An arginine, with a long, greasy stem and a positively charged tip, stands out on the helical surface of the target, a DUF1330 domain-containing protein from Pelistega ratti. The binder is an 87-residue minibinder that meets this surface with two helices. All structures and binding effects described here are computed, not measured.

Target sequence: MAAYIVMHIEVSNPAQYEQYKVLSSLAMKAHDAKILVRGGEEIVLEGESLKRTVIMEFPSVKAAQSFYHSSQYRRARNVREGAAKVDMCIIQGI

Starting binder: NEEEEKKPLEIILEILKEMFDVLSEILQKLKEAKEEAEEEGGEESEEVRPLERMIKFIRMMLLIVGEMIMVIDDILDEMEEEEEQQQ

A model of the two together, with the target as the first chain:
Amino acid sequence: MAAYIVMHIEVSNPAQYEQYKVLSSLAMKAHDAKILVRGGEEIVLEGESLKRTVIMEFPSVKAAQSFYHSSQYRRARNVREGAAKVDMCIIQGI
Amino acid sequence: NEEEEKKPLEIILEILKEMFDVLSEILQKLKEAKEEAEEEGGEESEEVRPLERMIKFIRMMLLIVGEMIMVIDDILDEMEEEEEQQQ
């Protein structure tokens, strides 16, 4: 059963956030993350904008957890600190 | 000794991190210059296309330097794991 990381990001420091985008791309490649959405155009149907959205697919919750806690992604998370407000979770798929 | 073996790699890593920061600053300045050009002459101005090409190039450089950083991080992590196993 696939699992998904879903992120909603409100960027406050664009320059610092660009560093995160580069490092997170390398972490995603290192863990074979399947990127489904990465800041795509949003069409709001109800409610308010969810801002920047990223959705990644993993083969399992454990694989998603391994990515999140990996040294590669930890480096990206450290660079992101203070540059964005992030809501991020792992969701079990069907 | 193990500290002498790690020191050159740690120095290179520090240099690469500094390069990453400088390239990131250049990227930001190029993006600001592009926005200014778009405000003055529109998205189709002759100044915008060269700036877009430079931005693309700097992003490629950031990816390369980032990859080099990851490689050295992996080597240093492996060296620490070997030290822990021998102790």

## Lysine at 62

What happens with lysine in place of the binder's Leu62? Predicted affinity falls. Leucine rests against the target's Val22, whereas the lysine candidate cannot be placed reliably on the target. A charge is probably a poor partner for valine's hydrocarbon side chain.

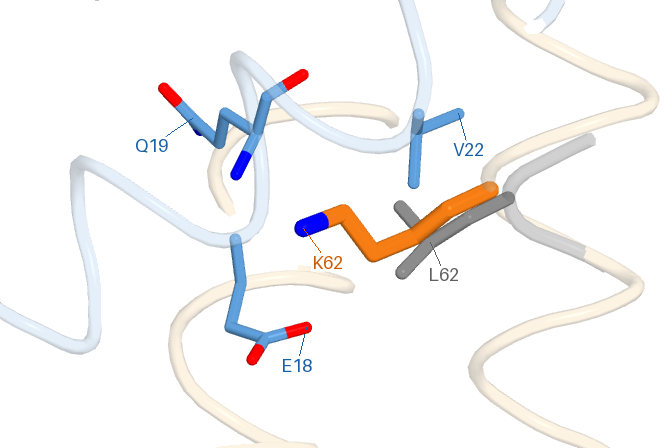
Lysine in place of Leu62, overlaid on the earlier pose near target Glu18, Gln19 and Val22, with the old side chain gray, the new one orange and target residues blue. Each close-up shows one of several predicted models, with close polar atoms joined by dashes; a bond that most other predictions lack is treated as absent in the text.

## Phenylalanine at 70

How does phenylalanine in place of Met70, on the binder's second helix, fare? Predicted affinity rises sharply. Methionine touches the target's Leu26 and Gln72; the ring keeps both and adds Leu23 and Ala27. Its broad, rigid face seems to cover this mostly hydrophobic patch more fully. This becomes the best design so far.

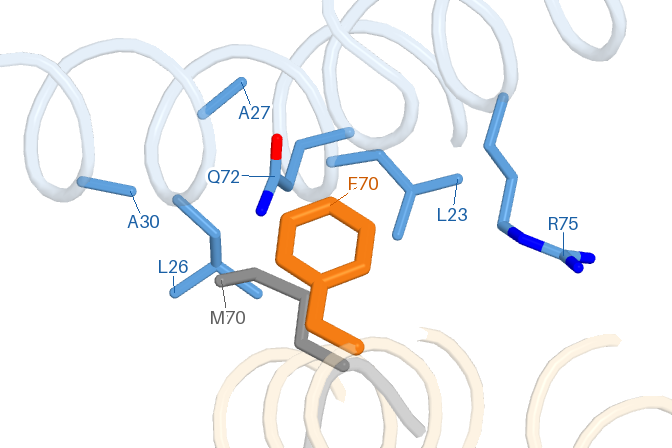
Phenylalanine in place of Met70, with target Leu23, Leu26, Ala27, Ala30, Gln72 and Arg75.

## Leucine at 70

What about leucine in place of the binder's Phe70? It is predicted to impair binding severely. The ring's contacts give way to an uncertain binding arrangement. Leucine is hydrophobic too, so size and shape probably matter here.

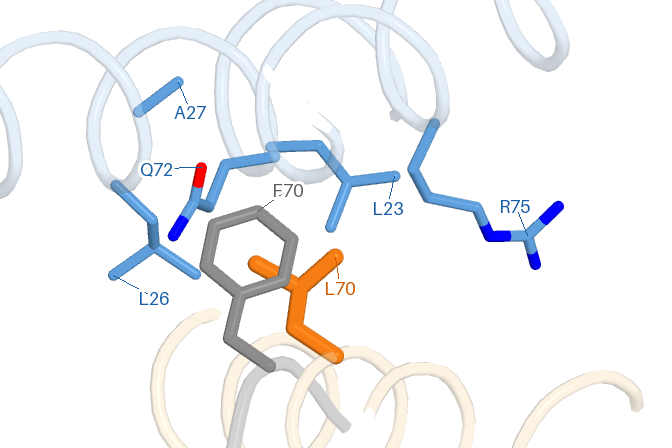
Leucine in place of Phe70, with target Leu23, Leu26, Ala27, Gln72 and Arg75.

## Arginine at 70

And arginine in place of the binder's Phe70? Predicted affinity falls steeply, and no dependable pose emerges. Arginine has the reach, but would bring a positive charge among the target's leucines and near its Arg75.

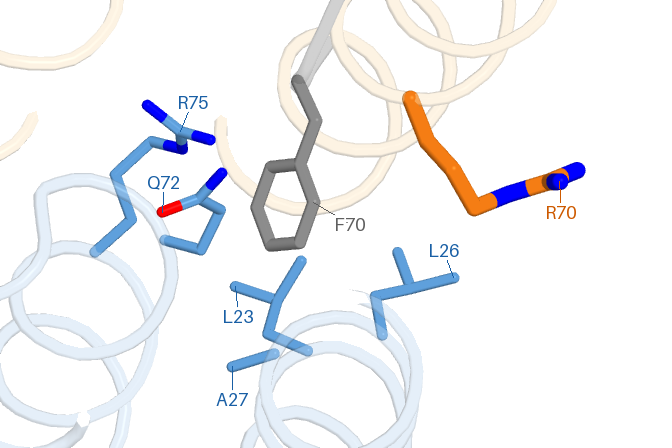
Arginine in place of Phe70, with target Leu23, Leu26, Ala27, Gln72 and Arg75.

## Isoleucine at 62

What does isoleucine in place of the binder's Leu62 do? Predicted binding is greatly impaired. Leucine meets the target's Val22, but its isomer leaves the docking in doubt. Branching closer to the backbone may suit this spot or the helix less well.

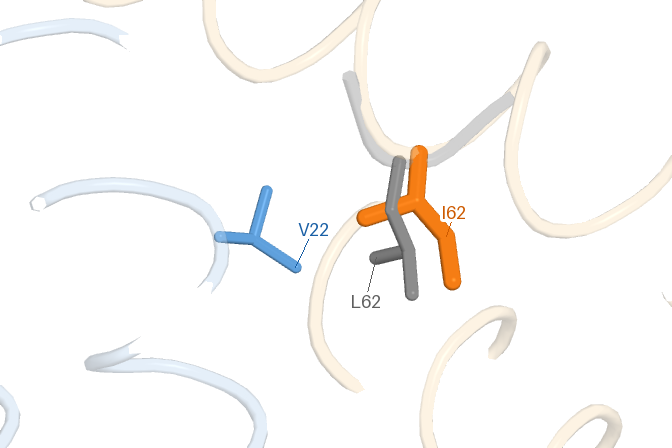
Isoleucine in place of Leu62, with target Val22.

## Alanine at 24, glutamine at 70

What follows from alanine in place of Ser24 together with glutamine in place of Phe70 in the binder? Predicted affinity falls a long way, with no trustworthy pose. Alanine cannot make serine's hydrogen bond to the target's Gln19, and glutamine puts a polar group where the ring lay. Either substitution could contribute.

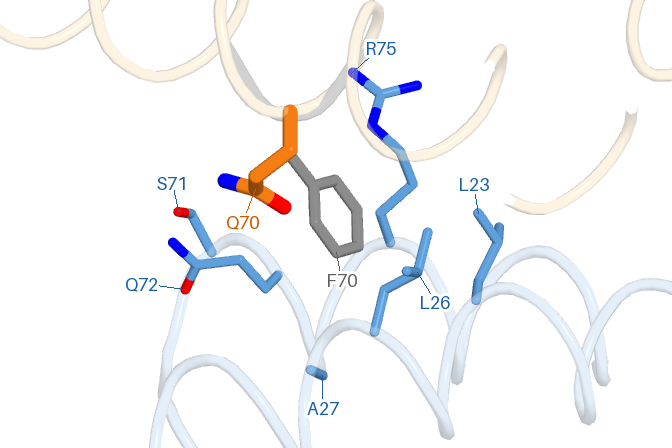
Glutamine in place of Phe70, overlaid on the earlier pose, with target Leu23, Leu26, Ala27, Ser71, Gln72 and Arg75.

## Isoleucine at 70

How does isoleucine in place of the binder's Phe70 compare? It is predicted to impair binding heavily, and the binder's placement is unclear. Like leucine, it probably cannot span the patch from the target's Leu23 to Gln72.

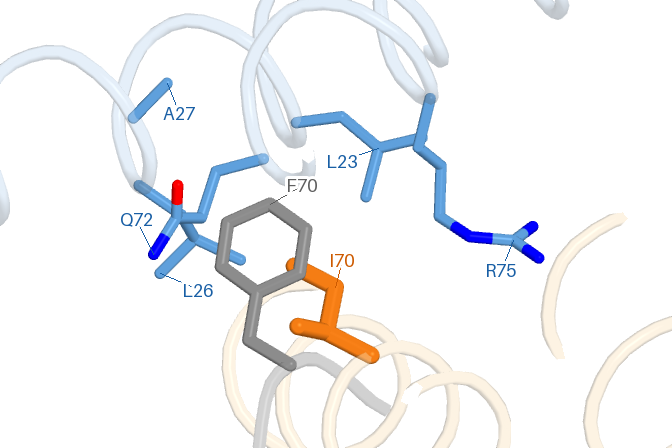
Isoleucine in place of Phe70, with target Leu23, Leu26, Ala27, Gln72 and Arg75.

## Leucine at 20, serine at 21

What comes of leucine in place of Phe20 and serine in place of Asp21, on the binder's first helix? The pair is predicted to improve binding. Leucine keeps the ring's contacts with the target's Gln19 and Leu23 but not Val22. Serine only grazes Gln19, to which aspartate made a hydrogen bond.

Elsewhere, the binder's Glu25, Leu27 and Gln28 pick up the target's Ala15, Glu18 and Pro14, respectively, while its Ser24 no longer nestles against Gln19, Leu63 leaves Val22 and Phe70 leaves Ala27. The helices appear to resettle, though neither substitution can be credited alone. Both are carried forward.

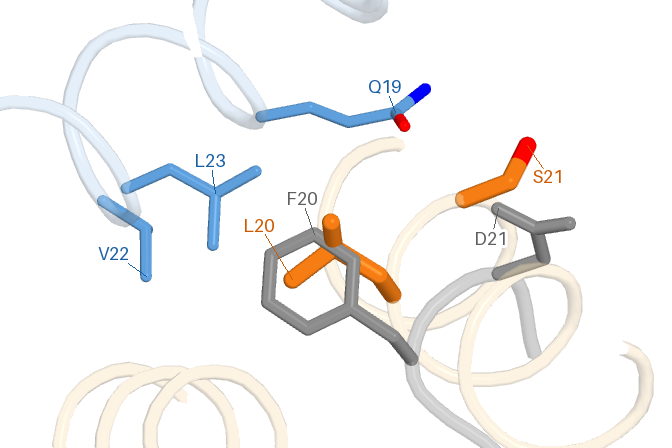
Leucine in place of Phe20 and serine in place of Asp21, with target Gln19, Val22 and Leu23.

## Tyrosine at 69

What is the effect of tyrosine in place of the binder's Ile69? Predicted affinity falls markedly. Tyrosine keeps isoleucine's contact with the target's Arg75 and adds Leu23, and the binder's Lys17 is no longer close to Arg75's like charge. These changes look helpful, so the contacts do not explain the loss.

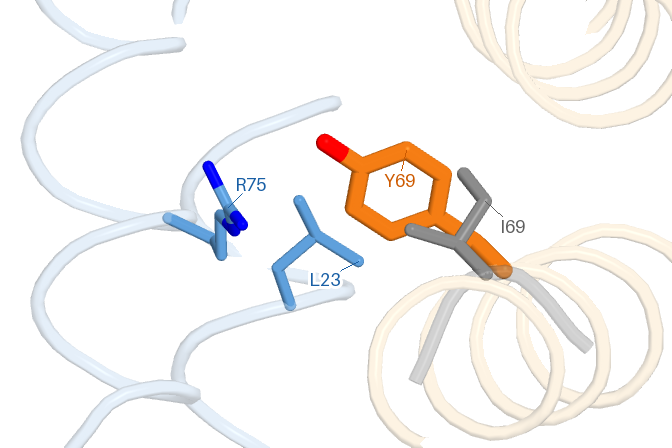
Tyrosine in place of Ile69, with target Leu23 and Arg75.

## Phenylalanine at 17

How does the binder fare with phenylalanine in place of Lys17? Predicted affinity rises. Lysine holds a positive charge near the target's Arg75, whereas the ring lies against Arg75 and Val79. Trading repulsion for nonpolar contact is the likely benefit. The binder's Leu20 also gains the target's Val22, while its Ile69 leaves Arg75. This candidate is now the best design so far.

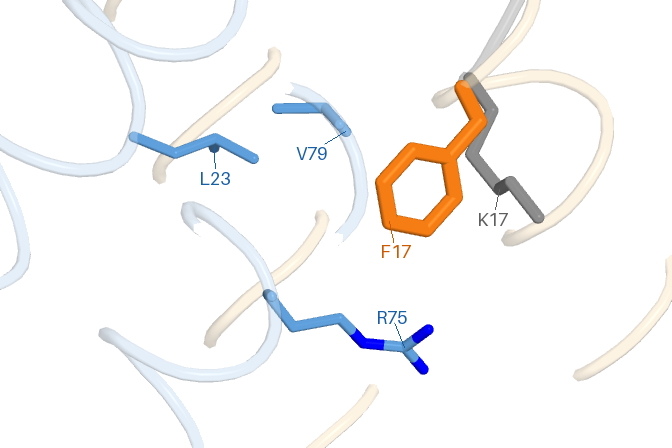
Phenylalanine in place of Lys17, with target Leu23, Arg75 and Val79.

## Threonine at 22

What changes with threonine in place of the binder's own Val22? Predicted affinity holds about level. Neither of these similarly shaped side chains makes lasting contact with the target, and valine stays.

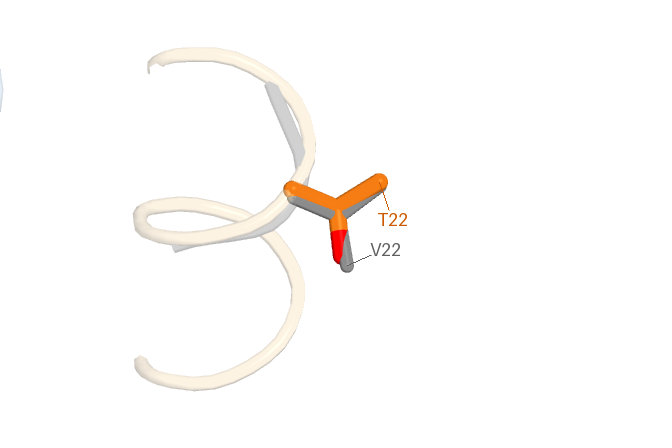
Threonine in place of the binder's Val22, with no target residue near enough to draw.

## Glycine at 14, tyrosine at 73

What about glycine in place of Glu14 plus tyrosine in place of Asp73 in the binder? Predicted binding scarcely changes. Position 14 has no persistent target contact either way. Tyrosine leans on the target's Arg75 where aspartate formed a salt bridge, and the binder's Asp77 takes up that pairing, while its Phe17 and Phe70 lose touch with Arg75. Gains and losses may cancel, and neither substitution is kept.

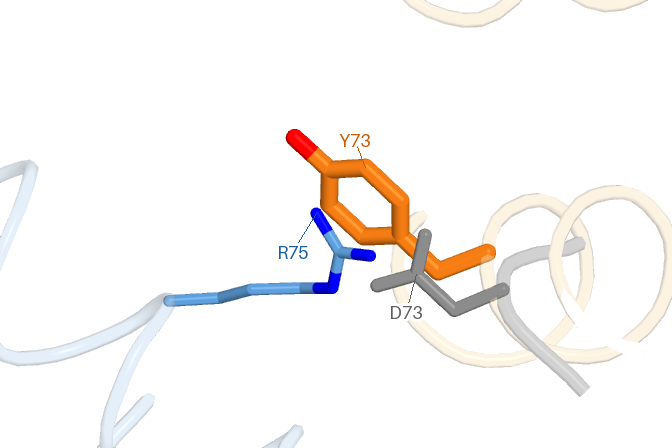
Tyrosine in place of Asp73, with target Arg75.

## Valine at 28

Does valine in place of the binder's Gln28 alter anything? Predicted affinity is essentially unchanged. The shorter side chain keeps the target's Ala15 but lets go of Pro14, suggesting this edge of the site is tolerant. Glutamine remains.

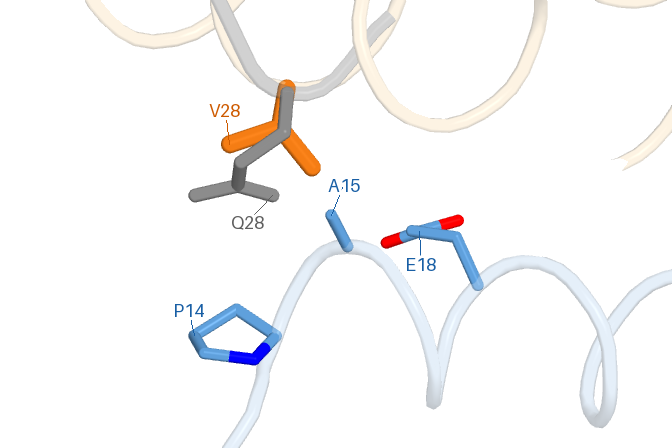
Valine in place of Gln28, with target Pro14, Ala15 and Glu18.

## Methionine at 20

How does methionine in place of the binder's Leu20 perform? It is predicted to impair binding. It retains the target's Gln19 and Leu23 but misses Val22. The flexible, unbranched chain may fit less snugly than leucine.

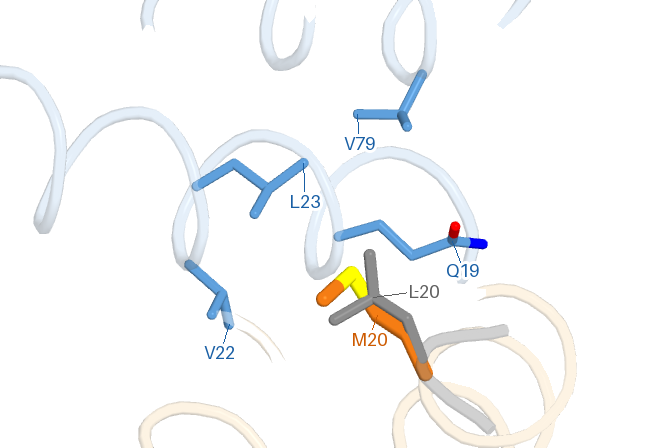
Methionine in place of Leu20, with target Gln19, Val22, Leu23 and Val79.

## Tyrosine at 27, histidine at 63

What results from tyrosine in place of Leu27 and histidine in place of Leu63 in the binder? Predicted affinity falls. Tyrosine meets the target's Glu18 as leucine did, but histidine only brushes Leu26, which Leu63 lay against. The binder's Lys31 loses its salt bridge to Glu18, although its Ser24 and Asp73 gain close contact with Glu18 and Arg75, respectively. The lost bridge and looser hydrophobic contact may both matter; the substitutions' shares cannot be separated.

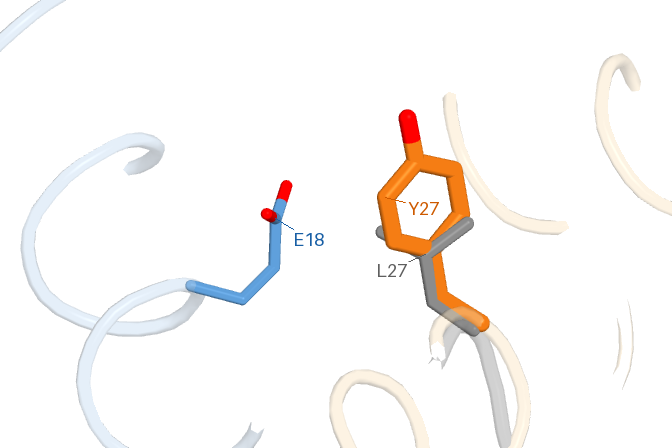
Tyrosine in place of Leu27, with target Glu18.

## Phenylalanine at 20

What happens with phenylalanine in place of the binder's Leu20, restoring the starting residue? Predicted affinity falls sharply. The ring touches the target's Gln19, Val22 and Leu23 just as leucine does, but the binder's Glu25 loses the target's Ala15. Extra bulk may nudge the helix out of place. With Phe17 and Ser21 present, the predictions clearly prefer leucine.

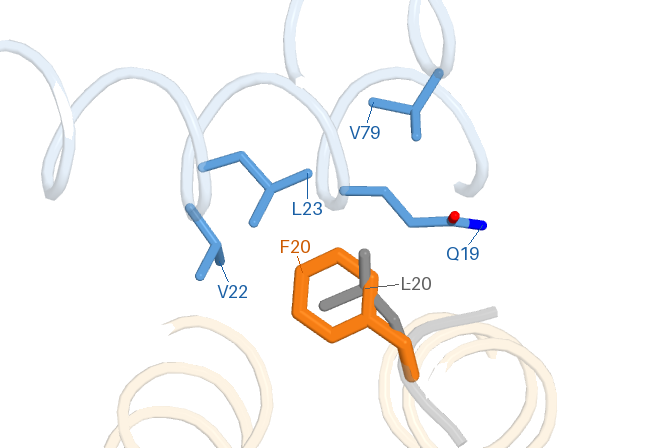
Phenylalanine in place of Leu20, with target Gln19, Val22, Leu23 and Val79.

## Glutamine at 67

And glutamine in place of the binder's Glu67? Predicted binding stays much the same. Glutamate rests on the target's Leu26 and glutamine merely skims it, so neither the charge nor this contact seems decisive. Glutamate is retained.

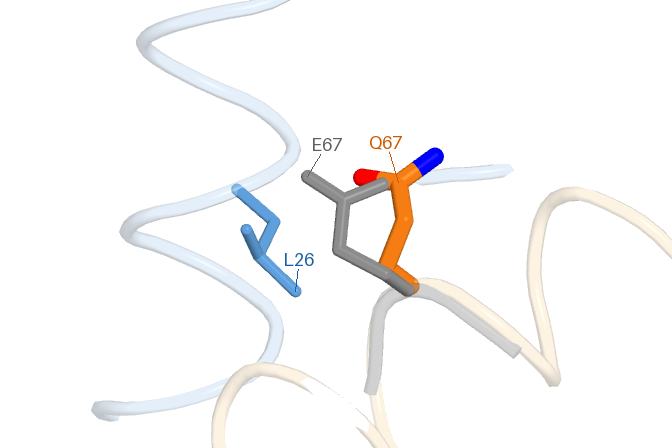
Glutamine in place of Glu67, with target Leu26.

## What this target asks of a binder

The best design overall carries Phe17, Leu20, Ser21 and Phe70. It is predicted to bind far better than the starting design, and its modelled interface is confident.

Final binder: NEEEEKKPLEIILEILFEMLSVLSEILQKLKEAKEEAEEEGGEESEEVRPLERMIKFIRMMLLIVGEMIFVIDDILDEMEEEEEQQQ

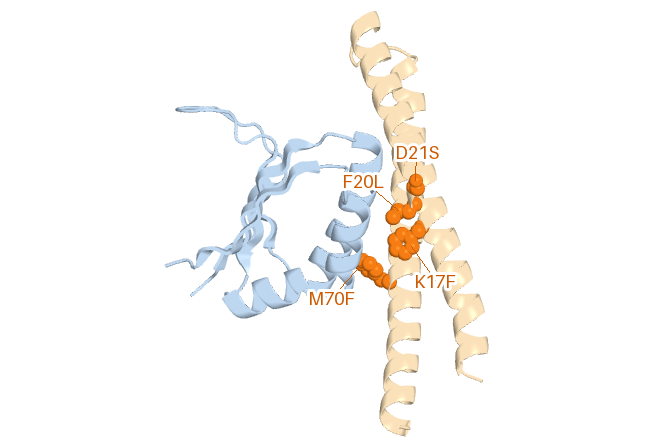
The final complex, with the target pale blue, the binder pale orange and side chains that differ from the start as orange spheres.

The predictions favor hydrophobic side chains of particular shapes. Binder position 70 does best with phenylalanine against the target's Leu23, Leu26, Gln72 and Arg75. Position 20 prefers leucine against Gln19, Val22 and Leu23, and position 62 prefers leucine against Val22. At 17, phenylalanine beside Arg75 and Val79 is favored over a positive charge.

Around this core, the favored design has Leu63 against the target's Leu26 and Leu27 against Glu18, with salt bridges from Lys31 to Glu18 and from Asp73 to Arg75, though none of these is tested alone. Binder positions 22, 28 and 67 tolerate the substitutions tried.

The predictions argue against aliphatic or charged replacements at 70, lysine or isoleucine at 62, methionine or phenylalanine at 20, and tyrosine at 69. An aromatic ring that suits one part of this surface can be costly at the next.